The target is a PemK family transcriptional regulator from Bacillaceae.

Target sequence: MIKTVKRGEVYLANMDTDVQGVLIVQNNRGNLFSPTTIVLEIKDTKIDYFSLRTIDKSRLIKRVGQLSTYQMQQVSENMTAVILGVREPALV

Starting nanobody, numbered sequentially along the chain: QVQLVESGGGSAQPGGSLRLSCAVSGSNFIPLYMGWFRQAPGKQRELVARISLTKGTTNYADSVKGRFTISRDNGWNTVYLQSNSLKPEDSAVYYCNVLILDLSDFEGYSYWGQGTQVTVSS

All structures and binding effects here, however plausible, are computed rather than measured.

## Round 1

Are N28H and L32G together predicted to help, hurt or be neutral?

Result: They hurt, by a large margin. In the binder's CDR1, Asn28 hydrogen-bonds to the backbone of target Val64 and Gln66, while Leu32 only grazes target Asp44. The variant cannot be placed reliably. Histidine may fit the backbone pairing poorly, or glycine may loosen the loop.

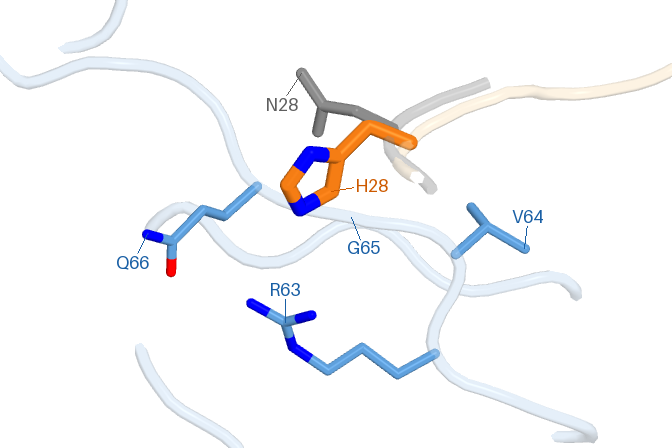
N28H overlaid on the earlier pose near target Val64 and Gln66, with the old side chain gray, the new one orange and target residues blue. In every panel, a dashed line is a polar contact in that particular model; the text counts only contacts that most of the models share.

## Round 2

Plainly put, do N28R and F106S help or harm predicted binding?

Result: They harm it greatly, leaving no dependable pose. Arginine replaces the compact Asn28, while serine removes the CDR3 ring that rests against target Ile42, Ile47 and Leu67. Uncovering that hydrophobic patch could be costly, but either substitution may be responsible.

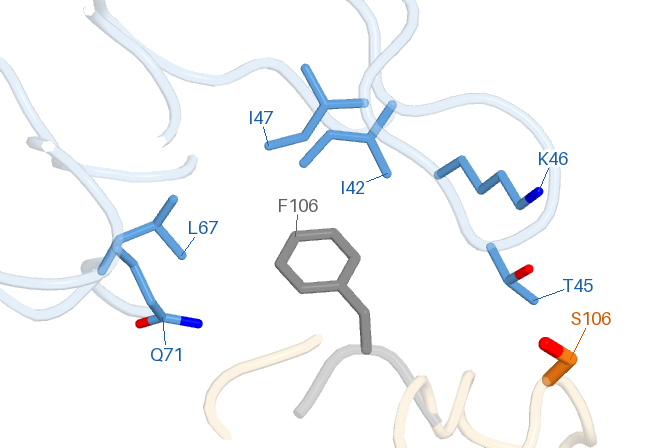
F106S overlaid on the earlier pose near target Ile42, Ile47 and Leu67.

## Round 3

Are L32I and F106Y favourable for predicted binding?

Result: No, strongly unfavourable. Binder Ile32 meets target Thr45. Tyr106 keeps target Ile47 and both touches Thr45 and hydrogen-bonds to its backbone, but gives up Ile42 and Leu67. Binder Leu103 picks up Leu67, and Ser104 loses its bond to target Gln71. The hydroxyl may draw the ring off its hydrophobic seat, though Ile32 could share the blame.

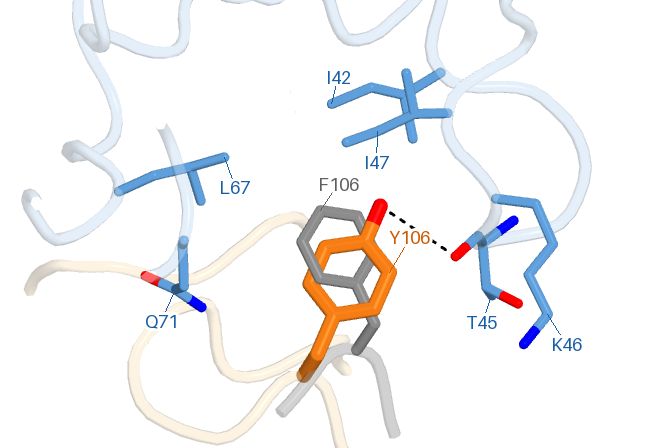
F106Y with target Ile42, Thr45, Ile47 and Leu67.

## Round 4

Is the I30R variant predicted to bind worse than the parent sequence?

Result: Yes, far worse. Ile30 in CDR1 nestles against target Val10 and Ile42, and with arginine no reliable pose emerges. A long, charged side chain probably cannot settle on this nonpolar surface.

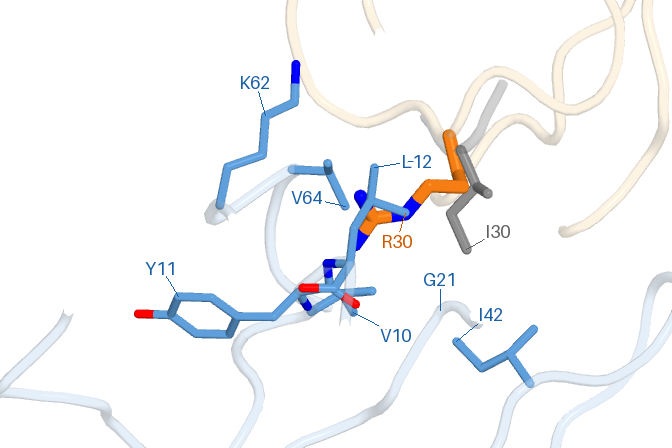
I30R overlaid on the earlier pose near target Val10 and Ile42.

## Round 5

How do L32R and G108L rate for predicted binding?

Result: Beneficial, most likely, and both enter the parent sequence. Where binder Leu32 only brushed target Asp44, Arg32 lies against it, forms a salt bridge and hydrogen-bonds to its backbone. In CDR3, Gly108 had no stable contact, whereas leucine reaches target Thr45. Charge pairing and added packing on this target loop could both contribute.

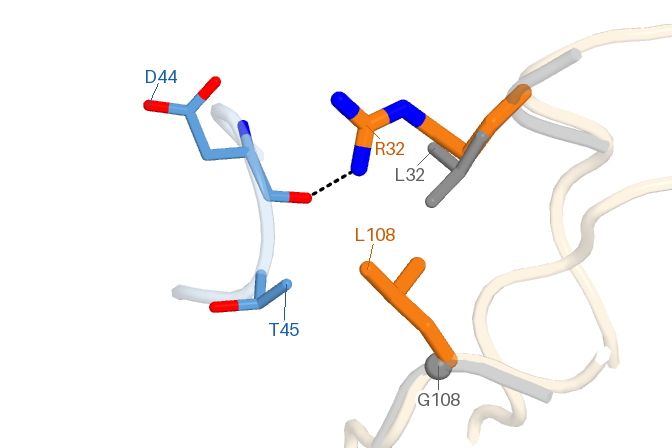
L32R and G108L with target Asp44 and Thr45.

## Round 6

Is L99I predicted to help, hurt or be neutral?

Result: Neutral, so Leu99 stays. Neither side chain at this CDR3 position makes lasting contact with the target, which may be why swapping isomers matters little.

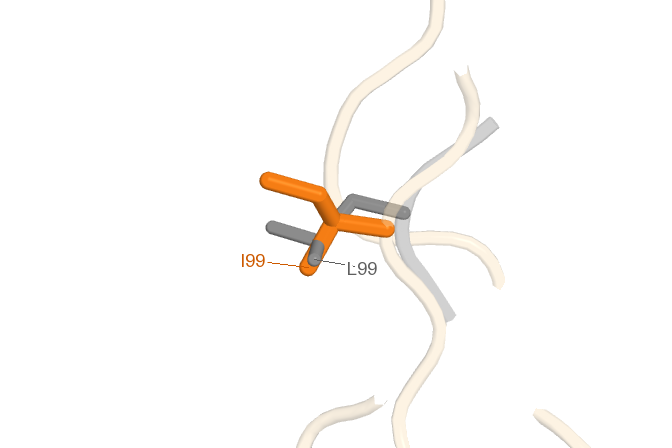
L99I, with no target residue close enough to draw.

## Round 7

Does S104T help or harm predicted binding?

Result: Neither, really, and serine is retained. This CDR3 residue hydrogen-bonds to target Gln71 through its own backbone, as threonine also does. The extra methyl group appears to add nothing.

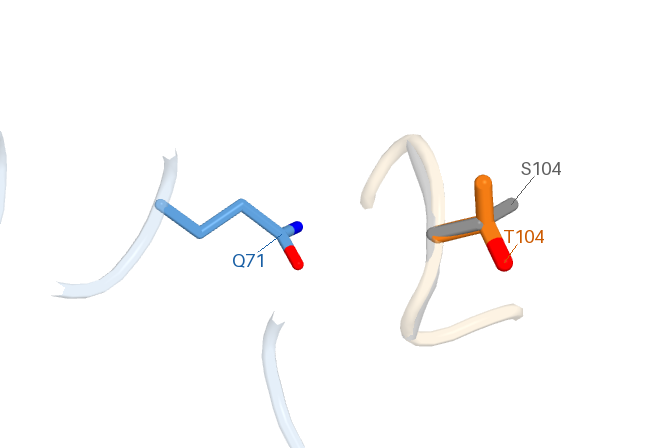
S104T with target Gln71.

## Round 8

Would R32W with L53H be a favourable change in the predictions?

Result: No, unfavourable. Binder Trp32 spreads over target Ile42, Asp44 and Thr45 but forfeits arginine's salt bridge and hydrogen bond. In CDR2, Leu53 leaned on target Val19, which histidine hardly reaches. Binder Ile30 also loses target Val10. The broader packing seemingly fails to repay these losses.

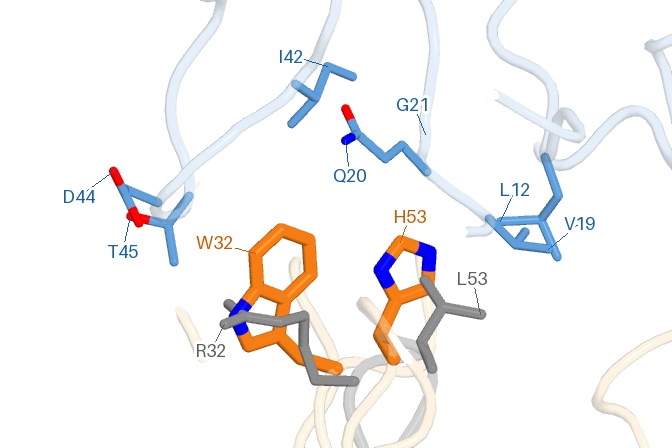
R32W and L53H with target Val19, Ile42, Asp44 and Thr45.

## Round 9

Is the variant with L53I and S104D expected to bind worse than the parent sequence?

Result: No, they are comparable, and neither substitution is kept. Binder Ile53 holds target Val19 and adds Leu12, Asp104 preserves the backbone bond to target Gln71, and binder Thr54 gains contact with target Asp18. The additions may be minor, or the substitutions may offset each other.

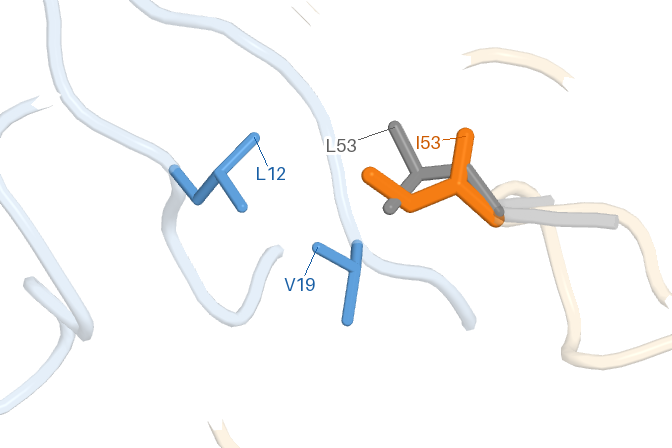
L53I with target Leu12 and Val19.

## Round 10

How do P31I and L108R rate as modifications to predicted binding?

Result: Probably beneficial, and both are carried forward. In CDR1, Pro31 skimmed target Leu12, while isoleucine has no consistent partner. Binder Arg108 rests on target Thr45 as leucine did. Binder Thr54 gains packing with target Val19, and Ile30 loses Val10. These contacts do not clearly explain the gain. Removing proline might relax the loop, or arginine might suit the nearby target Asp44.

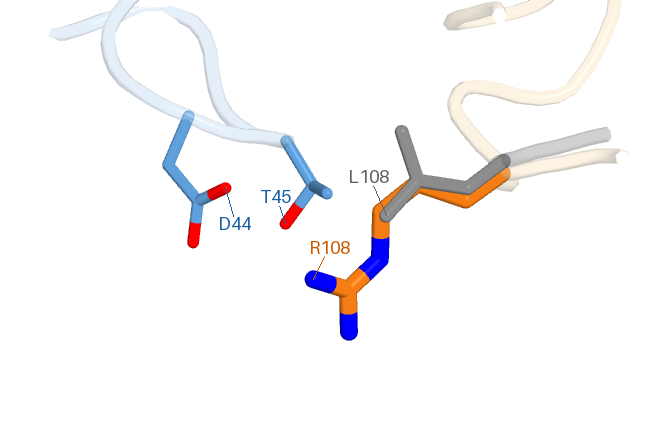
L108R with target Asp44 and Thr45.

## Round 11

On its own, is S104D predicted to help, hurt or be neutral?

Result: It hurts, so serine remains. The backbone bond to target Gln71 survives, but neighbouring binder Leu103 loses touch with target Gly65. A small shift in CDR3 is a possible cause.

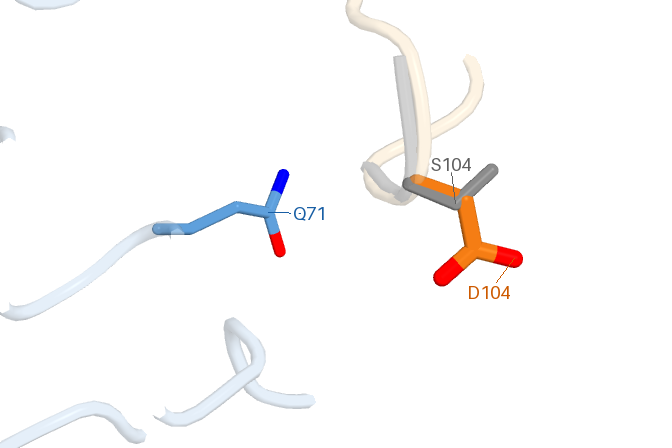
S104D with target Gln71.

## Round 12

Does S52H help or harm modelled binding?

Result: It helps, and joins the parent sequence. Neither serine nor histidine at this CDR2 position steadily touches the target, but binder Thr54 gains a hydrogen bond to the backbone of target Val19. Histidine may act indirectly by positioning the loop.

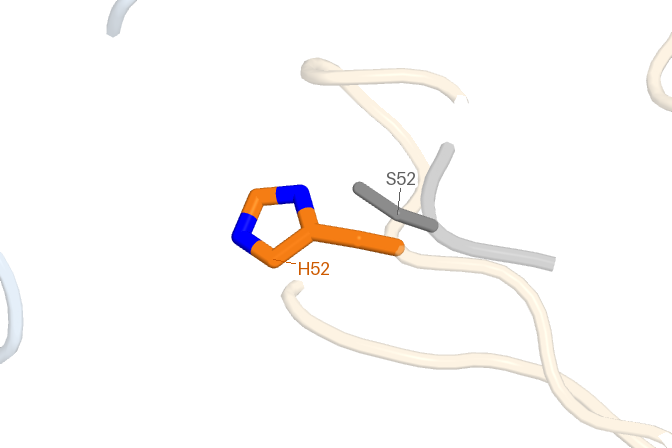
S52H, with no target residue close enough to draw.

## Round 13

Are I30M and L101K favourable for predicted binding?

Result: No, highly unfavourable. Binder Met30 keeps target Ile42. In CDR3, Lys101 keeps leucine's contact with target Thr45 and adds a hydrogen bond to the Asp44 backbone. Binder Arg32 loses its own backbone bond and packing there, though it regains a salt bridge that had lapsed, and Thr54 loses its bond to target Val19. Lysine may compete with arginine, but methionine's part is unresolved.

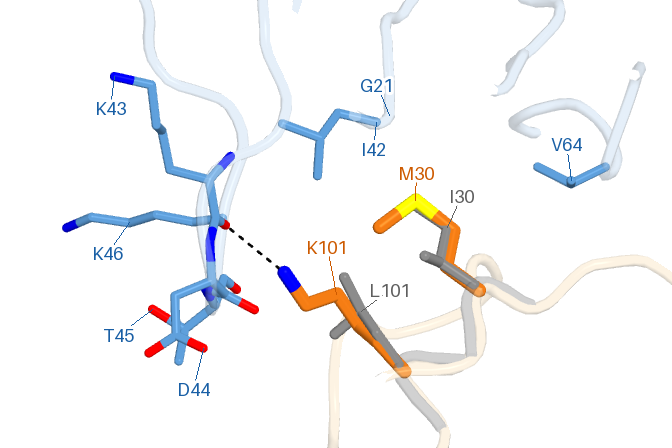
L101K and I30M with target Ile42, Asp44 and Thr45.

## Round 14

Is the variant with T54S and L103R predicted to bind worse than the parent sequence?

Result: Yes, much worse, with no trustworthy pose. Binder Thr54 touches and hydrogen-bonds to target Val19, and serine lacks its methyl group. Binder Leu103 covers target Val10, Val64 and Gly65, with a backbone bond to Gln71. Putting a charge on that nonpolar patch seems the likelier cause, though neither substitution is tried alone.

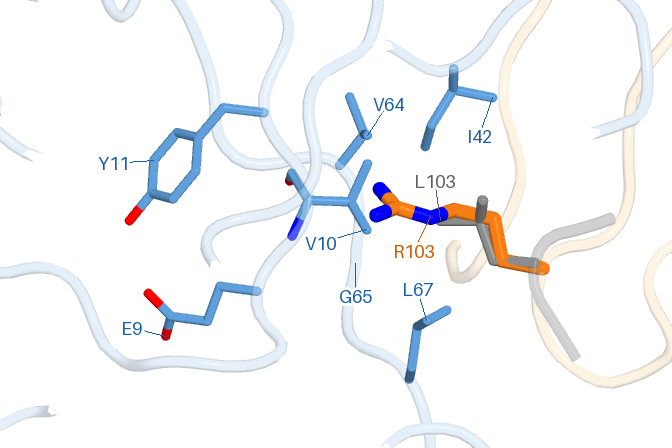
L103R overlaid on the earlier pose near target Val10, Val64 and Gly65.

## Round 15

With His52 now in the binder, how does S104D rate for predicted binding?

Result: Most likely neutral, and it is not adopted. The backbone bond to target Gln71 persists, and this time binder Leu103 loses no contact. The penalty in round 11 may depend on context or reflect variation between predictions.

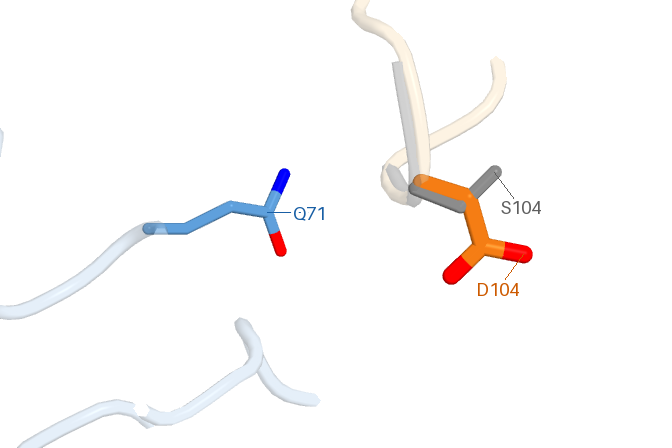
S104D with target Gln71.

## Round 16

Are I31P and R32L, which restore the starting residues, predicted to help, hurt or be neutral?

Result: They hurt, and are dropped. Binder position 31 has no stable partner either way. Leu32 loses arginine's packing and backbone hydrogen bond with target Asp44, and binder Thr54 loses its bond to target Val19. This fits a useful role for Arg32, although proline may contribute too.

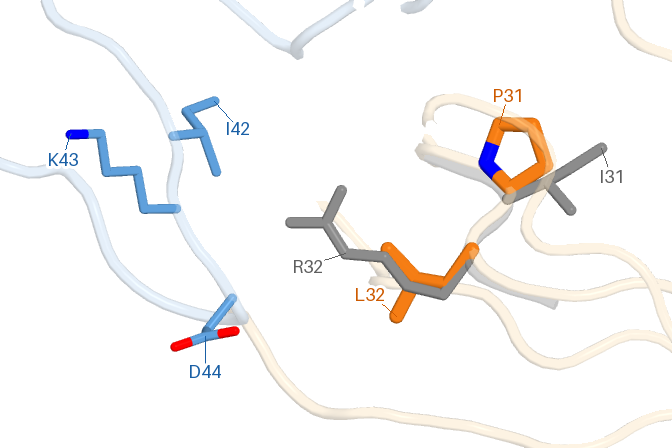
R32L and I31P with target Ile42, Lys43 and Asp44.

## What the predictions favour

The best design is the parent sequence from round 12, carrying P31I, L32R, S52H and G108R. It is predicted to bind far better than the starting nanobody, with a confidently modelled interface.

Final sequence: QVQLVESGGGSAQPGGSLRLSCAVSGSNFIIRYMGWFRQAPGKQRELVARIHLTKGTTNYADSVKGRFTISRDNGWNTVYLQSNSLKPEDSAVYYCNVLILDLSDFERYSYWGQGTQVTVSS

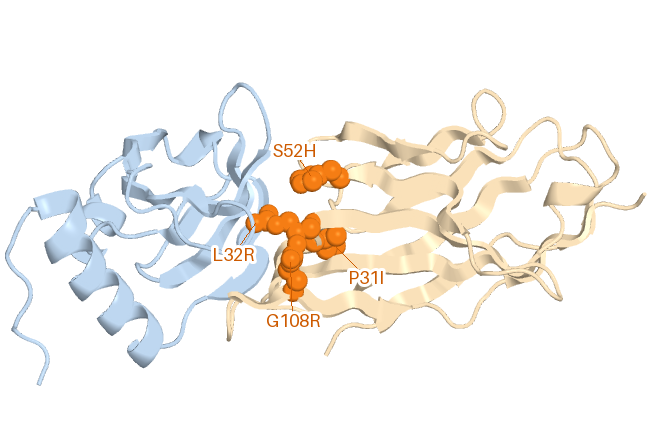
The final complex, with the target pale blue, the binder pale orange and side chains that differ from the start as orange spheres.

The predictions favour nonpolar side chains on the target's hydrophobic surface: binder Ile30 on Ile42, Leu103 on Val10 and Val64, and Phe106 on Ile42, Ile47 and Leu67. The binder's framework Trp76, never varied, covers target Leu12, Val19 and Ile61.

Around these, the favoured design has compact polar residues bonding to the target's backbone, binder Asn28 to Val64 and Gln66, and Thr54 to Val19, the latter perhaps aided by His52. At the target's Asp44 and Thr45, it places Arg32 for hydrogen bonding and Leu101 and Arg108 for packing. Binder position 104 reaches target Gln71 through its backbone, and nothing tried there improves on serine.

The clearest thing to avoid is arginine at binder position 30. On evidence from paired substitutions only, the predictions also discourage larger residues at 28, hydroxyl-bearing ones at 106, positive charge at 101 or 103, and giving up Arg32.